Substitutions in a nanobody against peptide deformylase

The target is peptide deformylase: MSIQKVIRMGHPLLRQTAQTLTKEEILAESTQKLVQDMLDTMEEEQGIGIAAPQIGVSKQVALIGIPEESARYPQTESSPLIVVINPVITVLDETQQGFWEGCLSVPGLRGFVQRPRKVQIDYLDLNAQAQTIIAEDFLATVFQHELDHLFGKLYVDRITDLSKLSYMEEFVQFWAENPEAYKND

The starting nanobody, numbered sequentially along its chain: EVQLVESGGGLVQPGGSLRLSCAASGFTFSSSIMSWVRQAPGKGLEWIGRIYGIGLTRYNPSLKSLVTISRDNSKNTLYLQMNSLRAEDTATYYCAKEEIILDPEGRRLFEPKYWGQGTTVTVSS

Predicted structure:
Amino acid sequence: MSIQKVIRMGHPLLRQTAQTLTKEEILAESTQKLVQDMLDTMEEEQGIGIAAPQIGVSKQVALIGIPEESARYPQTESSPLIVVINPVITVLDETQQGFWEGCLSVPGLRGFVQRPRKVQIDYLDLNAQAQTIIAEDFLATVFQHELDHLFGKLYVDRITDLSKLSYMEEFVQFWAENPEAYKND
Amino acid sequence: EVQLVESGGGLVQPGGSLRLSCAASGFTFSSSIMSWVRQAPGKGLEWIGRIYGIGLTRYNPSLKSLVTISRDNSKNTLYLQMNSLRAEDTATYYCAKEEIILDPEGRRLFEPKYWGQGTTVTVSS
Repeated sequence: MSIQKVIRMGHPLLRQTAQTLTKEEILAESTQKLVQDMLDTMEEEQGIGIAAPQIGVSKQVALIGIPEESARYPQTESSPLIVVINPVITVLDETQQGFWEGCLSVPGLRGFVQRPRKVQIDYLDLNAQAQTIIAEDFLATVFQHELDHLFGKLYVDRITDLSKLSYMEEFVQFWAENPEAYKND
Repeated sequence: EVQLVESGGGLVQPGGSLRLSCAASGFTFSSSIMSWVRQAPGKGLEWIGRIYGIGLTRYNPSLKSLVTISRDNSKNTLYLQMNSLRAEDTATYYCAKEEIILDPEGRRLFEPKYWGQGTTVTVSS
């Protein structure tokens, strides 16, 4: 069992730009162990993504757990896990979209965040091979959220209307099904 | 059509070892999440562990030292290696294909949606 402690907002490591990995580092046993520790932690916390800084490791490694439903993710085969190393993100469509986001490092809260609706992610996989994915809609938000961690950003930094920051219980009760919760001001 | 067929069960003495296989067809095996689940006589289902397409594994903590899950993506085959078997490991062992679903709070859950018929392991002296 290699579940790691998730560090919380306020921990200084969450505000650092994480280090890139060389090809030799990506292929090393230590990176294999890091990715396993991240997966164990993500599963225990029931998260859809996790970044290495969230378990106290300042390296540019993230995991994205894509749901089996692939109709909303063009050109994405049904792959329940993507390992993302040294990513570069490019905005392809600046049109804003909004989702209520939550974070393992900001426990018990949800906040409404607007982000570009379409992005390209260039990254290295666990074999240090270059990969590209174009993400839009919900998947675009998931990638942007997780990759923010690698550069010292949390979703709370991107909330523009703080009246749309809520505890989880109140979010479920009052906002999750409320159309006003998803409107821009 | 998803099909999962387990094999390799049988009678084994306490302390022995056994390797179960699961032949998979009808889906892209190499990218799937596969799992083993067992059911002892008169008991509920007990999750053993899962394996991702890239080979990363998760185990039931109570069974971690006794089992190893592996896969051969070129043969569309899932494996369960069991060692140091005990009488309480007597069960029907199932291969399953899991799917990820999201609950209303956005939490990631696993659903063993497609199952084989199972293979029976009896540990008895």

All structures and binding outcomes here come from prediction, and none has been measured.

Trial 1 makes R107P in CDR3 of the starting design, the initial baseline, and predicted affinity falls. The binder's Arg107 rests against target Gln46, whereas the proline variant cannot be placed reliably. Proline restricts the backbone, so it may distort the loop as well as remove that contact.

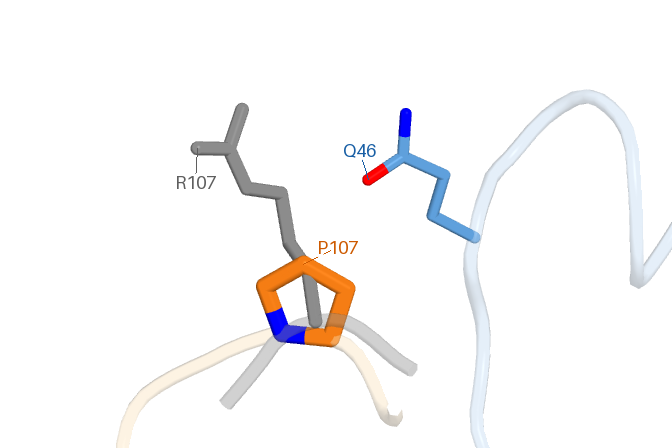
R107P beside target Gln46, with the old side chain in gray, the new one in orange and the target in blue. The close-ups each come from a single predicted structure, whose polar contacts are dashed; the text counts only contacts that most of the models share.

Trial 2, Y52K/E99Y/R108N, is predicted to destabilize the complex. In the baseline, Tyr52 of CDR2 lies against target Leu39, Glu43 and Leu81 and hydrogen-bonds to Glu43. In CDR3, Glu99 meets target Glu68, while Arg108 pairs its backbone with that of target Gln46 and contacts Gly47, Ile48 and Pro80. The variant has no dependable binding geometry, and the loss cannot be assigned to one substitution.

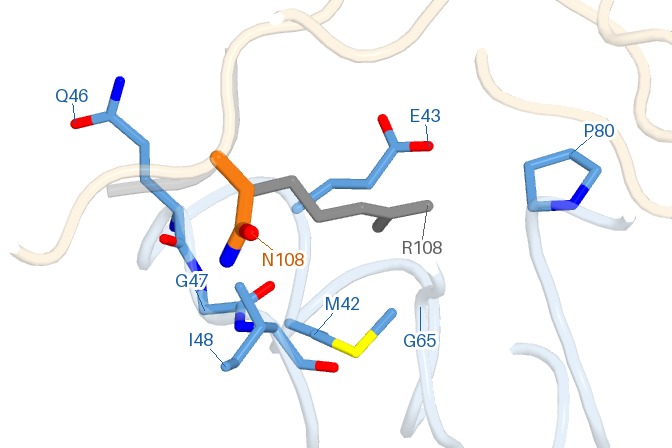
R108N overlaid on the baseline pose, near target Gln46, Gly47, Ile48 and Pro80.

Trial 3, Y52Q/F110G, comes out behind in the prediction. It removes two binder rings that touch target Glu43, one in CDR2 and one in CDR3. The new contacts are uncertain, but glutamine and glycine probably cover less of this surface.

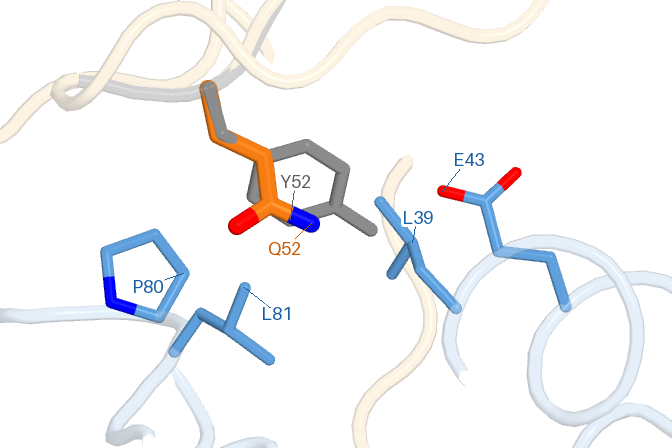
Y52Q overlaid on the baseline pose, with target Leu39, Glu43, Pro80 and Leu81.

Trial 4 introduces L56W/Y59L/I100L, and the modelled interaction gets weaker. Beforehand, Leu56 of CDR2 contacts target Leu39, nearby Tyr59 grazes target Met1, and Ile100 of CDR3 sits against target Pro67 and Pro80. The variant's placement is unresolved. All the replacements are hydrophobic, which suggests a problem of shape.

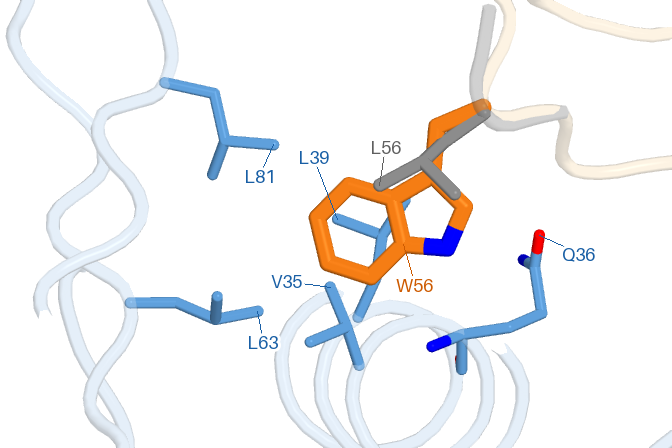
L56W overlaid on the baseline pose, near target Val35, Gln36 and Leu39.

Trial 5, Y52F/I54L/E98S, is predicted to diminish binding. Ile54 in CDR2 only skims target Leu81, Val83 and Leu126, as Glu98 in CDR3 does target Glu68. No trustworthy arrangement emerges for the variant. Loss of the Tyr52 hydroxyl that bonds to target Glu43 is a plausible cause, though this trial does not isolate it.

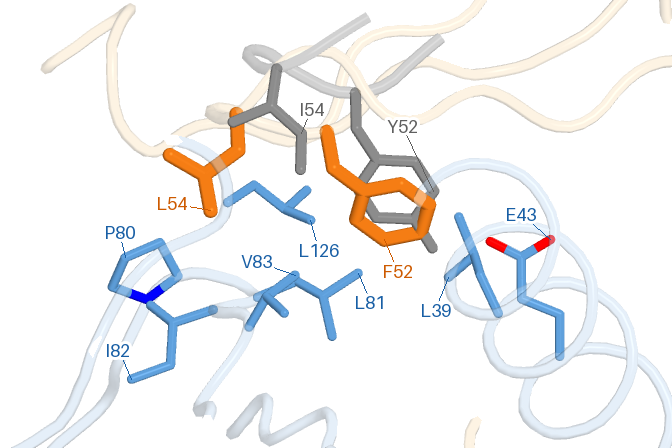
Y52F and I54L with target Leu39, Glu43, Leu81, Val83 and Leu126.

Trial 6 makes R58K in CDR2, and predicted affinity falls. Arg58 forms salt bridges with Asp40 and Glu43 on a target helix, while the lysine variant does not dock convincingly. Charge alone seems insufficient, perhaps because arginine's broad guanidinium group spans the two carboxylates more easily than an amine can.

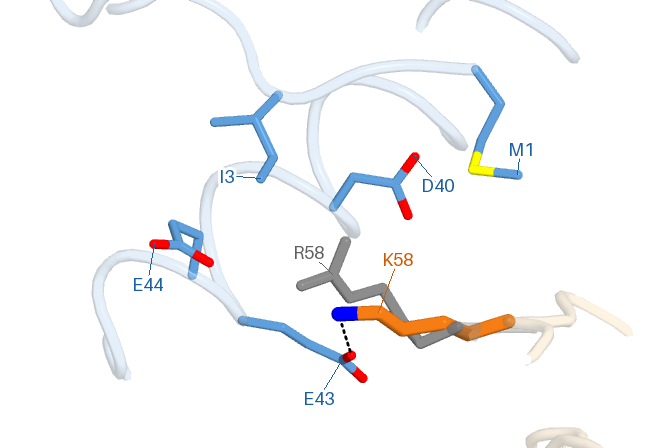
R58K near target Met1, Asp40, Glu43 and Glu44.

Trial 7, L109R in CDR3, is predicted to boost binding greatly. Leucine and arginine both make only glancing contact with target Gln46, so the contacts do not explain the gain. Added positive charge may suit this acidic face of the target at longer range. L109R is carried forward into the baseline.

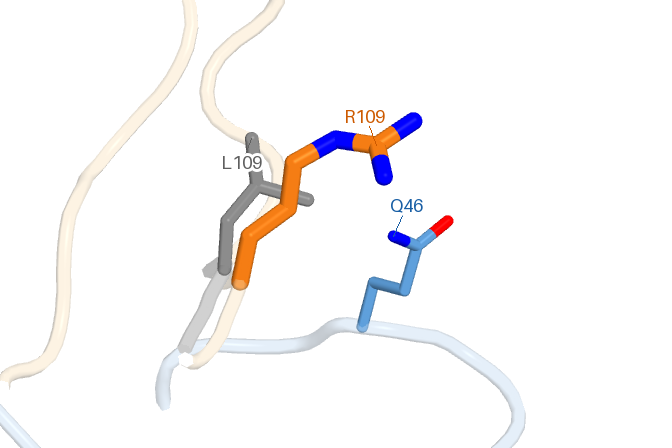
L109R beside target Gln46.

Trial 8, E105W in CDR3, comes out behind the new baseline in the prediction. The backbone hydrogen bond to target Arg110 survives, and tryptophan adds packing against target Met168 and Val172. That extra contact brings no net benefit, and the source of the penalty is not evident.

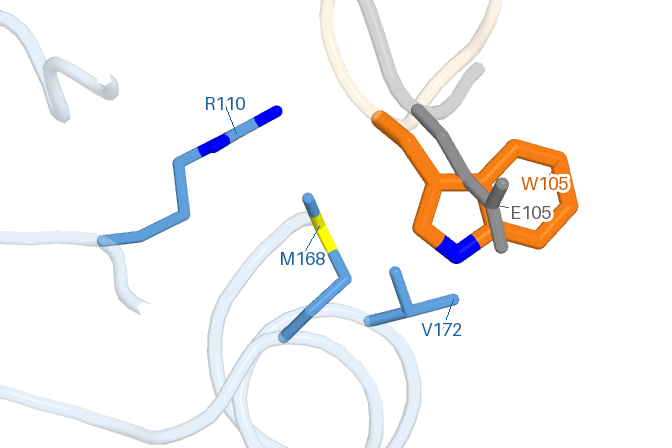
E105W with target Arg110, Met168 and Val172.

Trial 9 makes Y52F alone, and predicted affinity falls sharply. Phenylalanine retains the ring that lay against target Leu39 and Leu81 but cannot hydrogen-bond to Glu43, and the variant has no reliable placement. Since only the hydroxyl differs, that bond appears central to the interface.

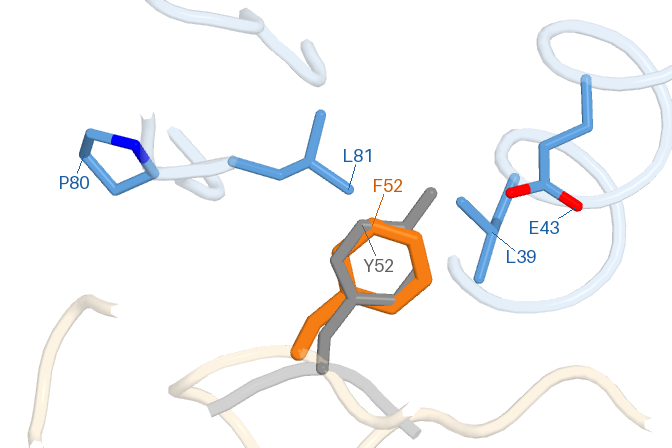
Y52F among target Leu39, Glu43, Pro80 and Leu81.

Trial 10, L56Y, is predicted to destabilize the complex severely. Leucine fits against target Val35 and Leu39. Tyrosine keeps Val35 but trades Leu39 for Gln36 and Leu126. Elsewhere, binder Arg58 loses its salt bridge to target Asp40 and touches Met1, while binder Ile100 gains target Ile66. The larger ring probably cannot occupy leucine's seat on the helix.

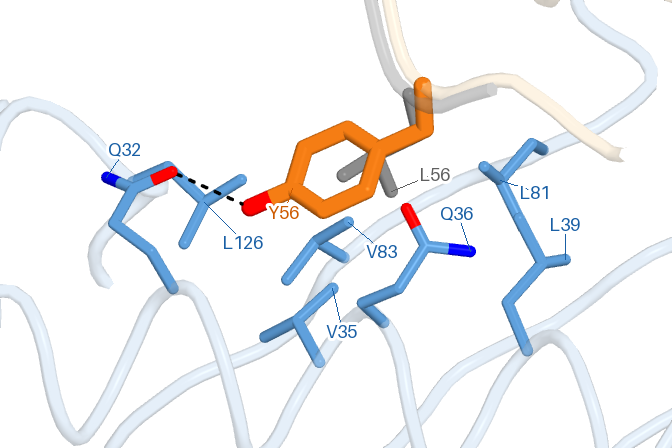
L56Y near target Val35, Gln36, Leu39 and Leu126.

Trial 11 introduces I54D/L102W/R108L, and the modelled interaction gets much weaker. Aspartate puts a charge near the target's nonpolar Leu81 and Val83. In CDR3, tryptophan enlarges a side chain that meets target Pro67 and Tyr73, and leucine replaces the arginine lying along target Gln46 to Ile48. With the variant's position uncertain, any of these could contribute.

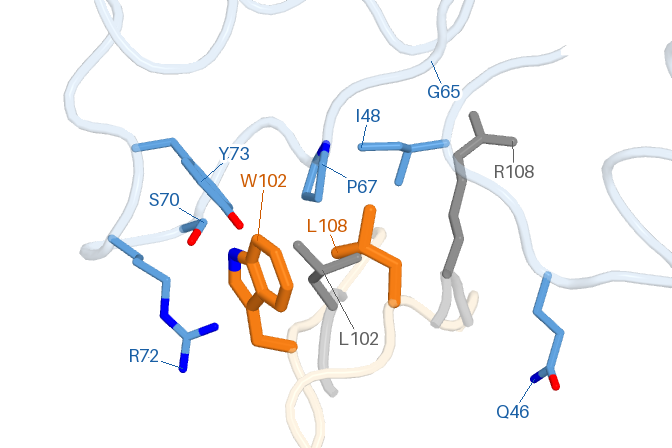
R108L and L102W overlaid on the baseline pose, with target Gln46, Ile48, Pro67 and Tyr73.

Trial 12, R58H/E99Y/R108N, is predicted to diminish binding. His58 hydrogen-bonds to target Asp40 but lacks arginine's salt bridges to Asp40 and Glu43. Tyr99 rests against target Glu68, removing a negative charge close to Glu68 and Glu69, and Asn108 keeps the backbone pairing with target Gln46. Binder Ile100 loses target Pro80. The missing salt bridges may outweigh any relief from repulsion.

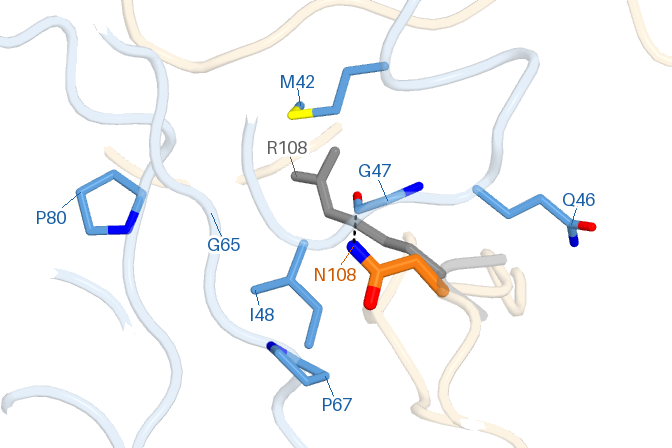
R108N with target Met42, Gln46, Gly47 and Ile48.

Trial 13, I33V/L56T/E105N, comes out far behind in the prediction. Ile33 of CDR1 contacts target Pro80, Leu56 covers target Val35 and Leu39, and Glu105 bonds to target Arg110 through its backbone. The variant's contacts cannot be read with confidence, but valine and threonine offer less nonpolar surface, which may loosen the packing.

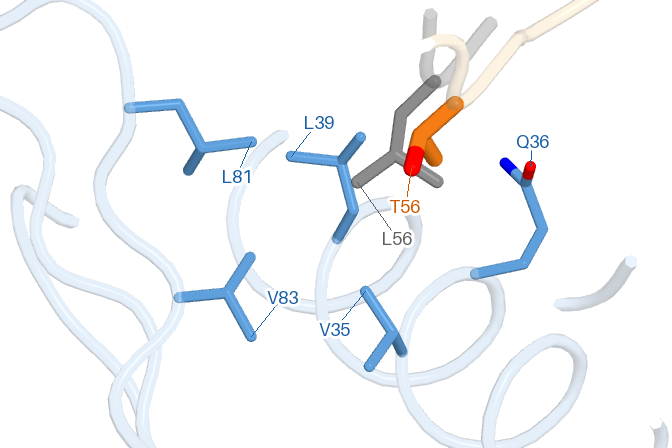
L56T near target Val35, Gln36 and Leu39.

Trial 14 makes L102F, and predicted affinity falls steeply. Leucine nestles against target Pro67 and Tyr73, whereas the phenylalanine variant finds no well-defined fit. Both are hydrophobic, so the likely difficulty is accommodating a larger, rigid ring.

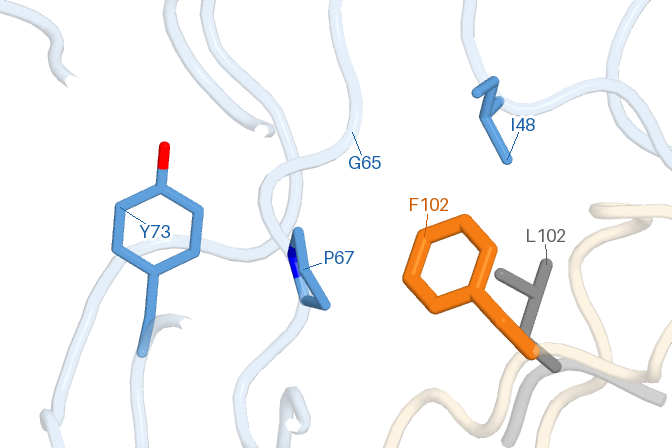
L102F among target Ile48, Gly65, Pro67 and Tyr73.

Trial 15, L56I/R108A, leaves predicted binding about level, and the baseline stays. Ile56 retains target Val35 and Leu39 and adds Gln36. Ala108 keeps both the backbone bond to target Gln46 and contact with Ile48, suggesting that the arginine side chain is dispensable. Binder Ile54, Arg58 and Ile100 gain target Leu126, Met1 and Gly65, respectively, and binder Glu99 is no longer close to the like charge of target Glu68. Arg58 loses its bridge to Asp40 here too, so that loss alone is unlikely to explain trial 10.

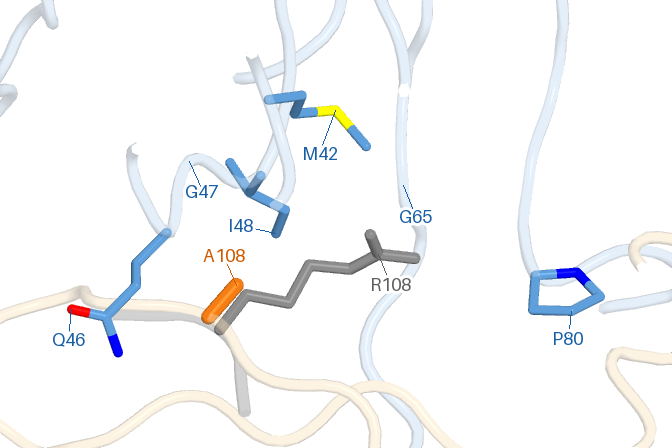
R108A with target Gln46, Gly47 and Ile48.

Trial 16, Y52G, is predicted to diminish binding greatly. Glycine removes both the ring against target Leu39 and Leu81 and the hydroxyl bonded to Glu43, leaving no credible bound arrangement. This agrees with Y52F in pointing to a specific need for tyrosine.

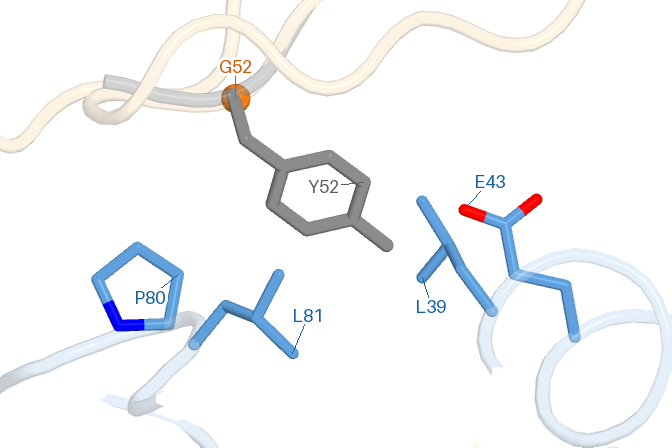
Y52G overlaid on the baseline pose, with target Leu39, Glu43, Pro80 and Leu81.

Trial 17 introduces I54L/G106F/R108M, and the modelled interaction gets stronger. Leu54 remains peripheral, near target Val83 and Leu126. In CDR3, Phe106 brushes target Trp100 and Arg110, where glycine grazed Gln46 and Ile48. Met108 preserves the backbone bond to target Gln46 and contact with Ile48, and binder Ile100 gains target Ile66. Uncharged methionine may suit the nonpolar Ile48, but no substitution can take individual credit. All three join the baseline.

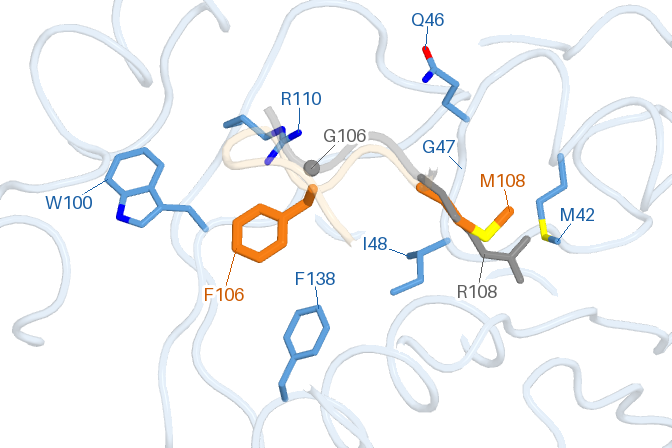
R108M and G106F with target Gln46, Ile48, Trp100 and Arg110.

Trial 18, P104Y/P112M in CDR3, is predicted to stabilize the complex. Neither proline has a persistent target contact. Tyr104 just reaches target Val172, and Met112 still makes no lasting contact. Binder Met108 now also lies against target Met42, Glu43 and Gln46, while binder Glu105 loses contact with Val172. The benefit may be indirect, with proline removal letting the loop settle differently. Both substitutions are kept.

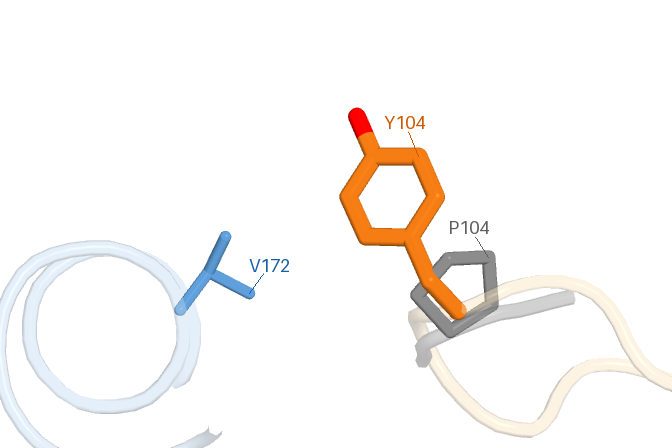
P104Y beside target Val172.

The best design overall carries I54L/P104Y/G106F/R108M/L109R/P112M and comes out far ahead of the start in the prediction, with a confidently modelled interface. Its sequence is: EVQLVESGGGLVQPGGSLRLSCAASGFTFSSSIMSWVRQAPGKGLEWIGRIYGLGLTRYNPSLKSLVTISRDNSKNTLYLQMNSLRAEDTATYYCAKEEIILDYEFRMRFEMKYWGQGTTVTVSS

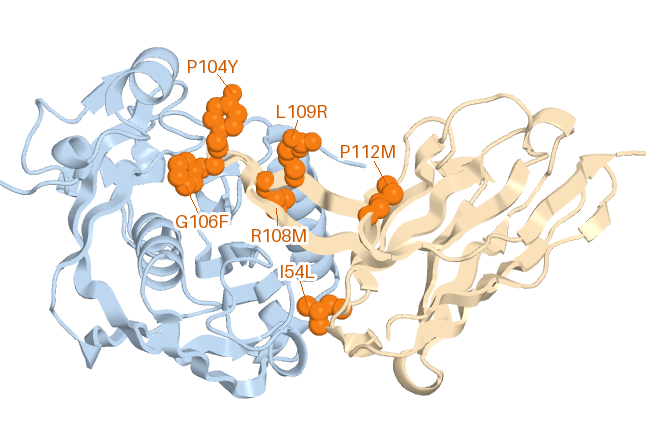
The final complex, with the target in pale blue, the binder in pale orange and the side chains that differ from the start as orange spheres.

Against this target, the predictions favor a CDR2 closely matched to the helix bearing Val35, Leu39, Asp40 and Glu43. Binder position 52 calls for tyrosine, hydroxyl included, and 58 for arginine, which joins binder Arg50 in pairing with target Glu43. Position 56 suits a medium aliphatic side chain that reaches target Leu39, meaning leucine or possibly isoleucine. Binder Ile33, Ile100 and Leu102 supply aliphatic packing around target Pro67 and Pro80, though of these only position 102 is tested alone.

In CDR3, the predictions favor keeping the backbone bonds from position 108 to target Gln46 and from 105 to target Arg110. The side chain at 108 can vary, with methionine in the best design. Arginine at 109 gives the clearest predicted gain despite little direct contact, while aromatic residues at 104 and 106 are supported only as parts of combinations. The changes to avoid, according to the predictions, are replacing Tyr52 or Arg58, even conservatively, putting aromatic rings at 56 or 102, and introducing tryptophan at 105 or proline at 107.